# Mutating a helical minibinder against a PilZ domain-containing protein

The binder covered a largely hydrophobic surface of a PilZ domain-containing protein, formed by several strands and bordered by loops bearing prolines and charged side chains.

Target sequence: MKAGMSDHNKRDALRIPVKCKVKIRPLDYGPAYYGNCTDLSVSGLTVETNYVPRLDEKFDLFVMPPLDGAGPREPLAVRVKVVRCHQIEQGAIYELGLSILKVIR

Starting binder sequence: MNYEDIDFENITDEELIRILREMGPSERKSFADELAKKFKKEMGEATDEEEREDALYLYIWALFILIEIIKEEEEEQ

The third helix of this 77-residue binder made most of the contacts. Its I60 and F64 lay against target V63 and L76, Y57 met the loop around target P65, and E68 joined D13 of the first helix in pairing with target R105. Each round mutated the parent sequence, the best design up to that point, and was compared with it. No experiment stands behind these structures or outcomes; all are predictions.

## E50->R/Y57->W/K71->L

The E50->R/Y57->W/K71->L variant was predicted to bind worse and was dropped. Binder W57 reached target V63 and M64 but lacked the tyrosine's hydrogen bonds to the backbone of target P72 and E74. Binder L71 likewise gave up a hydrogen bond to target I100, so lost polar anchoring may have outweighed the new packing.

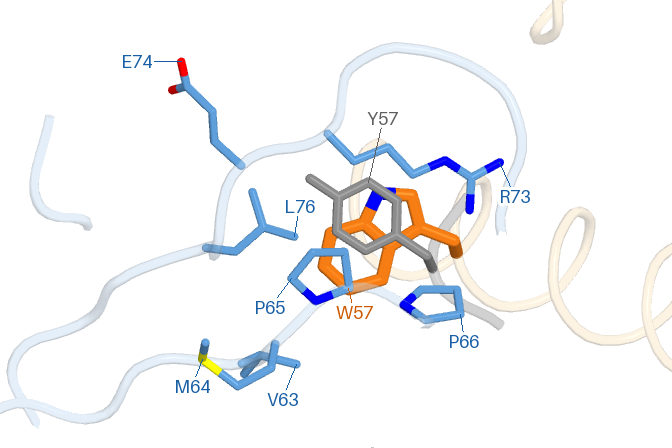
Y57->W amid target V63, M64, P65, P66 and R73, with the old side chain gray, the new one orange and target residues blue. Throughout, dashed lines are the polar contacts of just the one model drawn; a bond that most other predictions lack is treated as absent in the text.

## Y57->W/W61->H/L63->I

Following Y57->W/W61->H/L63->I, the modelled complex was less stable, and the parent stood. The tryptophan made the same exchange as before. Binder H61 only grazed target L76, while I63 kept target V42 but left L40 and S41, suggesting thinner hydrophobic coverage.

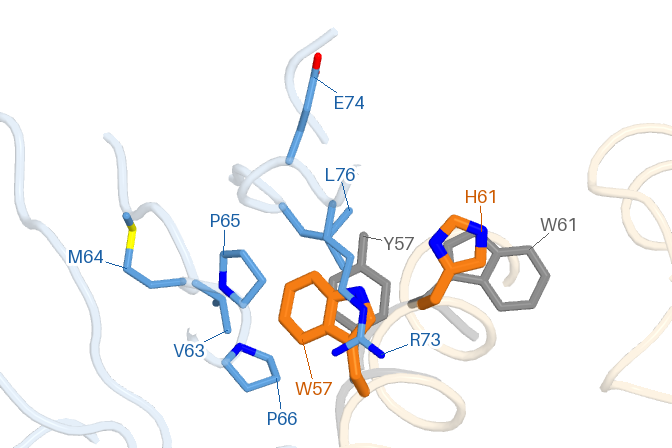
Y57->W and W61->H near target V63, P65, P66 and L76.

## P25->S/D54->E/I60->E

With P25->S/D54->E/I60->E, binding was expected to fall steeply. The binder adopted another pose, with E54 beside target V103 and E60 making no lasting contact. Binder I60 had rested among target L40, V63 and L76, where burying a carboxylate would probably be costly.

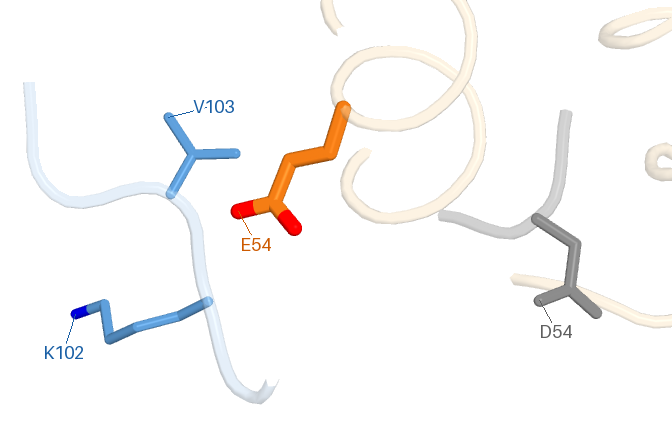
D54->E beside target K102 and V103, with the old binder laid onto the new pose.

## Y57->W/A62->G/L63->I

The interface after Y57->W/A62->G/L63->I was predicted to be more stable, and this variant became the parent sequence. Binder W57 again spread across target V63 to P66, I63 met target L40, and binder F39 and Y59 gained target I16 and V18, respectively.

This variant differed from that of the second round only in keeping W61 and carrying G62. Glycine made no steady target contact, but removing a methyl group may have let the helices settle differently.

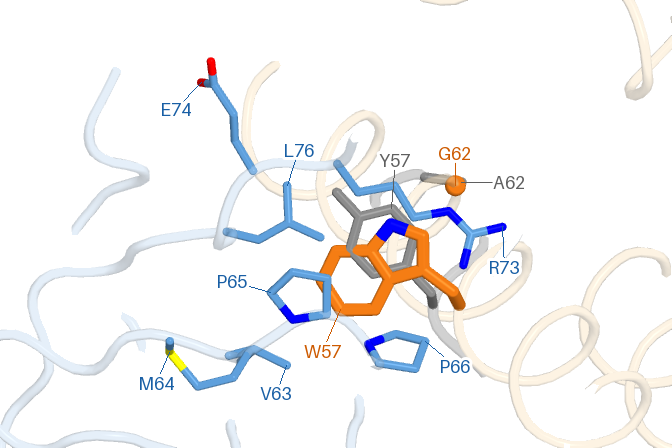
Y57->W and A62->G, with target V63, M64, P65, P66 and L76.

## F8->Y/E50->R/E68->Q

The F8->Y/E50->R/E68->Q variant was a weaker binder in the prediction and was set aside. Neither Y8 nor R50 held a target contact. Binder Q68 still touched target V103, but its neutral amide could not form the salt bridge to target R105, the likeliest cost.

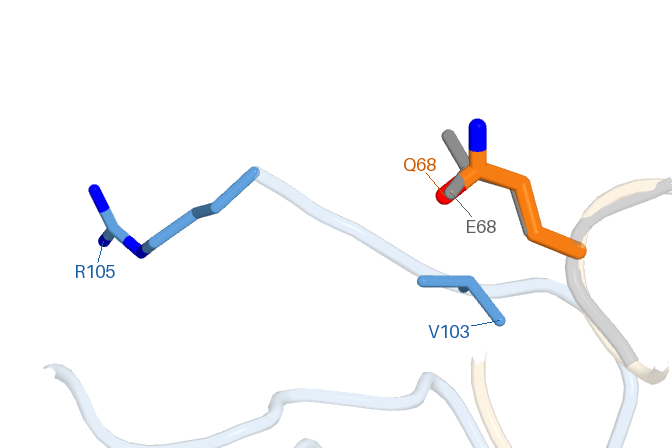
E68->Q next to target V103 and R105.

## D13->S/D54->T/W61->H

Following D13->S/D54->T/W61->H, the computed complex was much less stable. Binder S13 lost the salt bridge to target R105, and T54 lost both the bridge to target R73 and a backbone hydrogen bond to target A70. New contacts from binder H61 to target P72 and L76 apparently did not compensate.

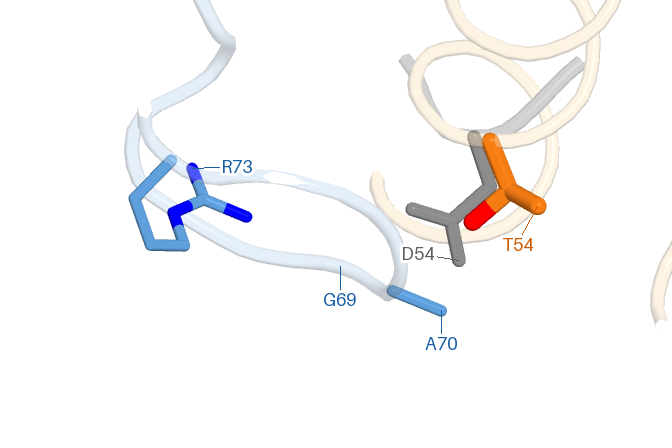
D54->T beside target G69, A70 and R73.

## S30->E/D54->T/K71->L

Once S30->E/D54->T/K71->L was introduced, expected binding dropped sharply. Binder E30 stayed clear of the target and T54 disengaged from it. Binder L71 retained only target K102, having no amine to donate a hydrogen bond to the target I100 backbone. The bridge from binder D13 to target R105 also vanished, loosening both ends of the site.

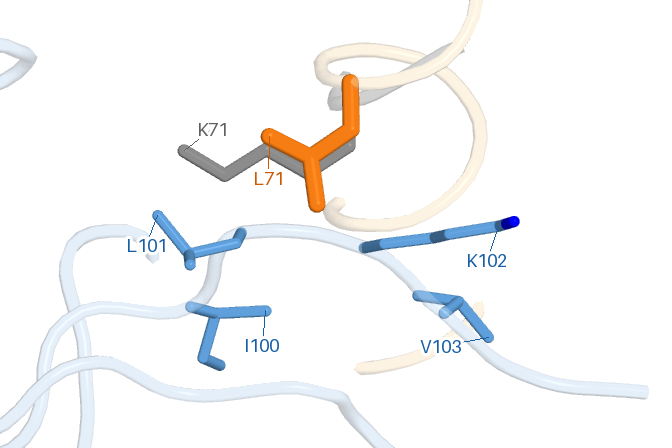
K71->L against target I100, L101, K102 and V103.

## E53->A/D54->A/E68->D

The modelled interface after E53->A/D54->A/E68->D was less stable, so the parent was kept. Binder A53 removed a negative charge near target D68 while still touching target P66. However, A54 abandoned target A70 and R73, and the binder's shorter D68 no longer paired with target R105.

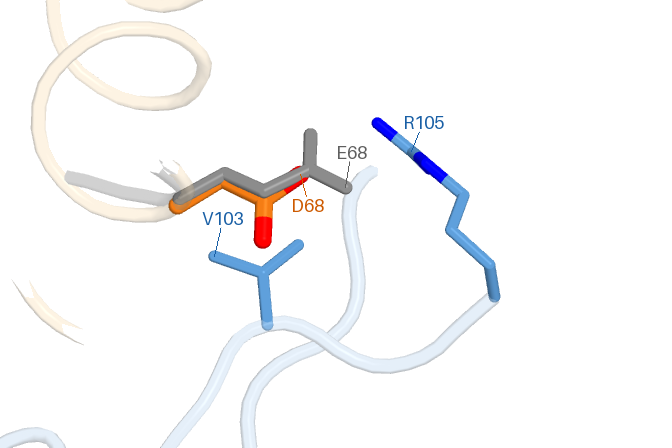
E68->D next to target V103 and R105.

## F39->W/E50->P/I60->N

The F39->W/E50->P/I60->N variant was predicted to bind far worse. The pose changed, and none of the new residues held the target. Binder F39 had covered target I16, and I60 target C20 and V63. A polar amide probably suited that patch poorly, and proline may have disturbed the third helix.

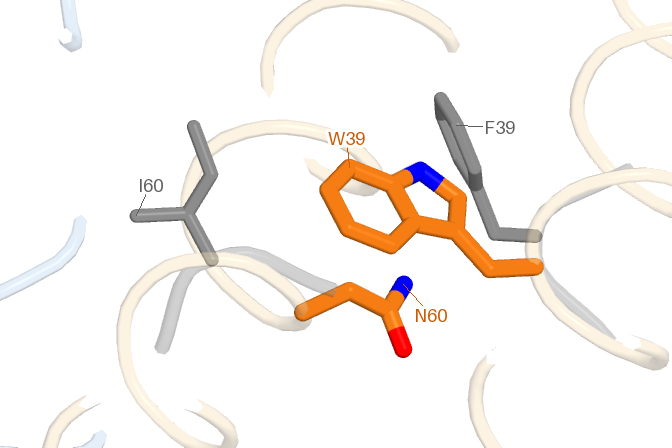
I60->N and F39->W, with the old binder laid onto the new pose and no target residue near enough to draw.

## L56->V/W57->Y/I67->E

Following L56->V/W57->Y/I67->E, predicted stability fell greatly, and the binder could not be placed reliably. In the parent, L56 had touched target V18 and C20, and I67 target V42, I100 and V103. Since tyrosine had served at position 57 originally, a charge in that last hydrophobic cluster was a plausible, though unisolated, cause.

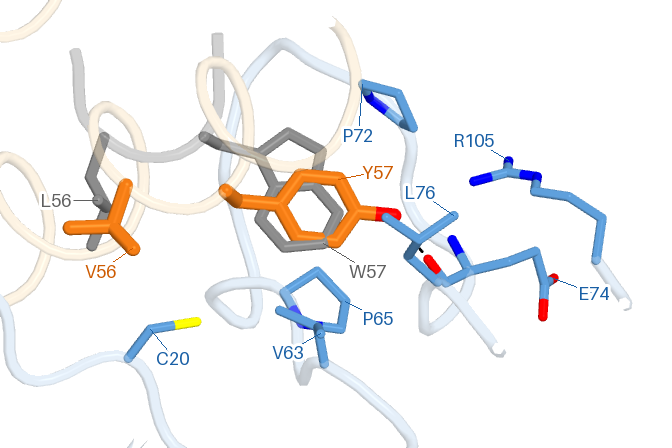
W57->Y and L56->V, with target C20, V63, P65 and L76.

## E53->N/D54->T/I67->A

With E53->N/D54->T/I67->A, binding was expected to stay about level, and the parent remained. Binder A67 kept only target V42, and T54 lost its polar links. In return, N53 removed the like charge near target D68, binder I60 gained target L40, and I63 gained target S41 and V42. These changes may have cancelled, and the aspartate at position 54 was evidently not indispensable.

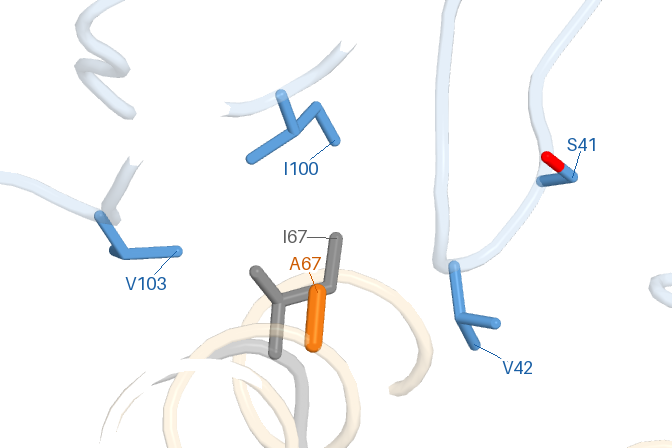
I67->A facing target S41, V42, I100 and V103.

## F39->R/K40->D/E68->D

The interface after F39->R/K40->D/E68->D was computed to be far less stable. Binder R39 and D40 left target I16, as did binder A36 and Y59, suggesting that charged groups could not replace the aromatic cover there. Binder D68 did reach target R105 this time, but binder D13 lost it.

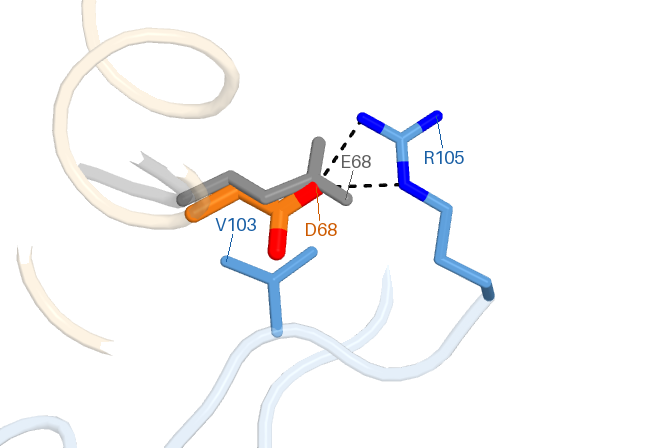
E68->D with target V103 and R105.

## L56->W/Y59->V/I60->Y

The L56->W/Y59->V/I60->Y variant fared far worse in predicted binding. In an altered pose, binder W56 and Y60 had no stable contacts, and V59 merely brushed target I16 and V42. The larger rings probably did not fit where aliphatic side chains had met target V18, C20 and V63.

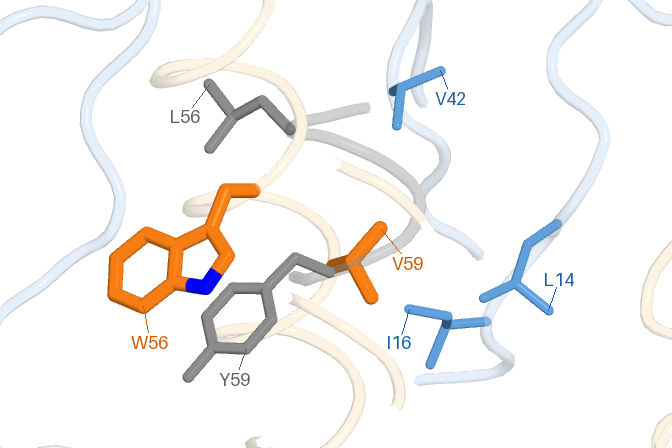
Y59->V and L56->W near target L14, I16 and V42, with the old binder laid onto the new pose.

## E50->R/E53->D/I69->V

Following E50->R/E53->D/I69->V, the modelled complex was more stable, and the variant became the parent sequence. Binder R50 lightly touched target D68 and A70, D53 remained by target P66 and D68, and V69 made no steady contact. Binder I60 gained target L40. Arginine may have complemented the acidic loop, but it had also appeared in two poorer variants, and these small contact changes did not clearly explain the gain.

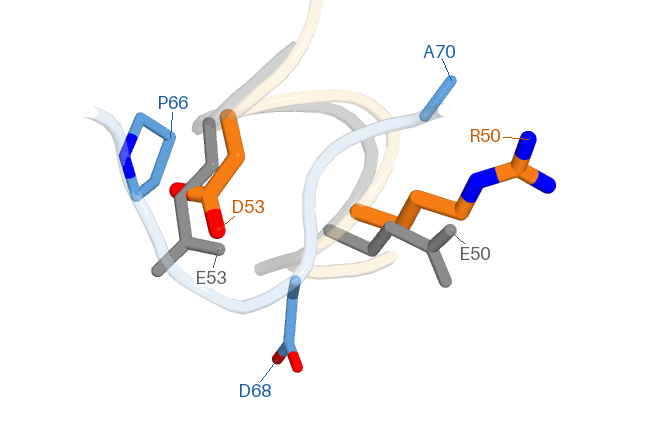
E53->D and E50->R beside target P66, D68 and A70.

## D13->S/D53->N/W61->H

Once D13->S/D53->N/W61->H was made, expected binding decreased relative to the parent. Binder N53 gained a hydrogen bond to the backbone of target D68, and H61 contacted target L76. The loss of salt bridges, from binder position 13 to target R105 and from D54 to target R73, probably mattered more.

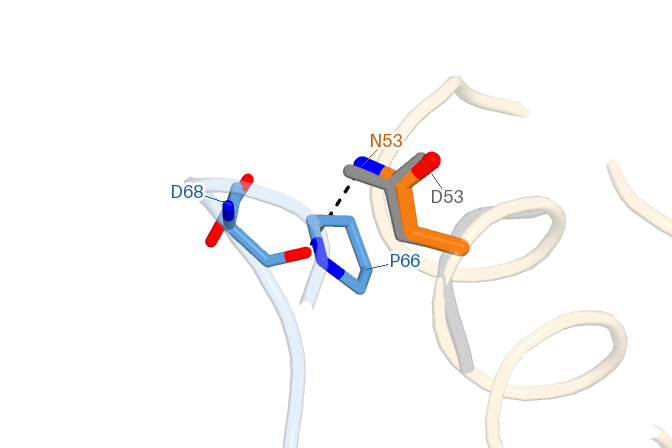
D53->N beside target P66 and D68.

## M43->I/D54->T/K71->L

The predicted interface after M43->I/D54->T/K71->L was less stable, and the mutations were discarded. Binder I43 reached target I16, but A36 and F39 left it. Binder T54 kept the hydrogen bond to target A70 without the bridge to R73, and L71 again lost the target I100 backbone.

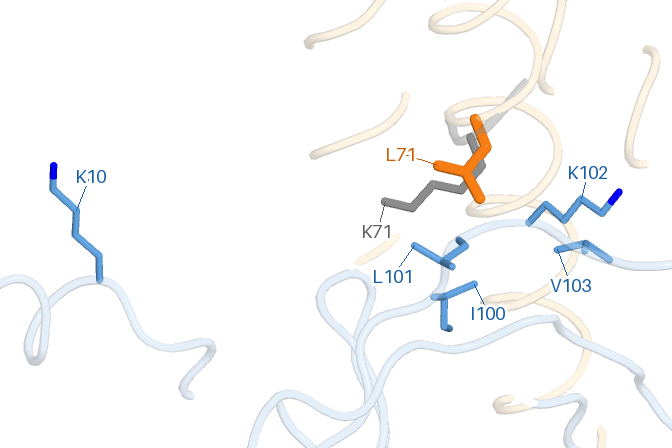
K71->L near target I100, L101, K102 and V103.

## I17->E/M43->I/E68->Q

The I17->E/M43->I/E68->Q variant was predicted to bind much worse and was rejected. Binder E17 formed a salt bridge with target R105, Q68 hydrogen-bonded to the same arginine, and I43 held no contact. The pose shifted, however, and binder D13 and D54 lost their bridges, so the new pairing seemed to displace existing ones.

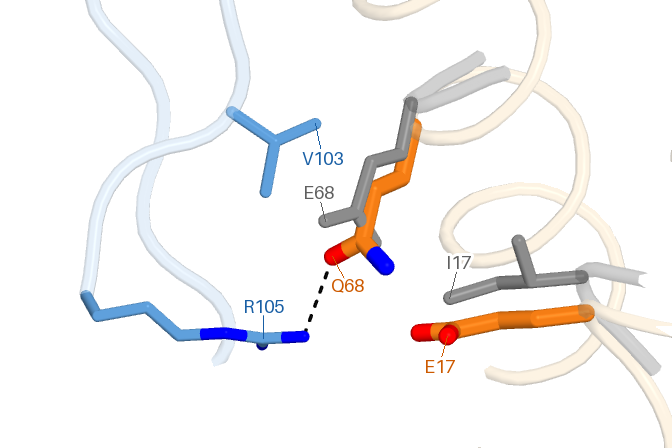
E68->Q and I17->E around target V103 and R105.

## What the target favored

The best design carried Y57->W/A62->G/L63->I and E50->R/E53->D/I69->V. It was predicted to bind far better than the starting binder, with a confidently modelled interface.

Final binder sequence: MNYEDIDFENITDEELIRILREMGPSERKSFADELAKKFKKEMGEATDERERDDALWLYIWGIFILIEVIKEEEEEQ

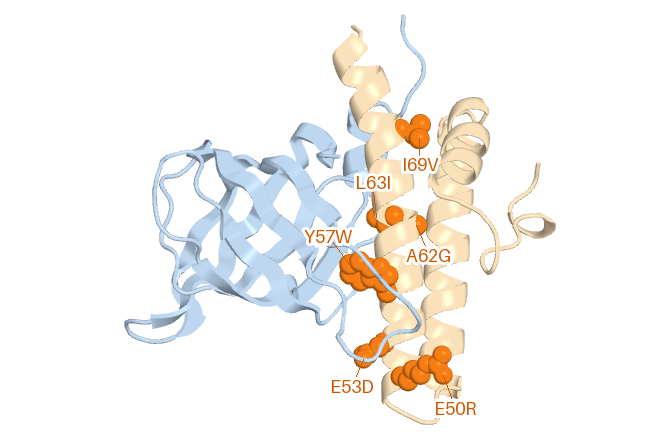
The final complex, with the target pale blue, the binder pale orange and side chains differing from the start as orange spheres.

The predictions favored a hydrophobic face on the binder's third helix: isoleucine at 60 against target C20, L40 and V63, aliphatic residues at 56 and 63, and aromatics at 57 and 64, although F64 was never varied. Binder F39 and Y59 covered target I16, and position 67 tolerated alanine in one combination. At the rim, they favored D13 and E68 for target R105, lysine at 71 for the target I100 backbone and, less strictly, D54 for target A70 and R73.

Because mutations always came in groups, the cautions remain inferences. The predictions argued against polar or bulky residues at binder position 60, charge at 39 or 67, histidine at 61, leucine at 71, and shortening or neutralizing the acids that held target R105.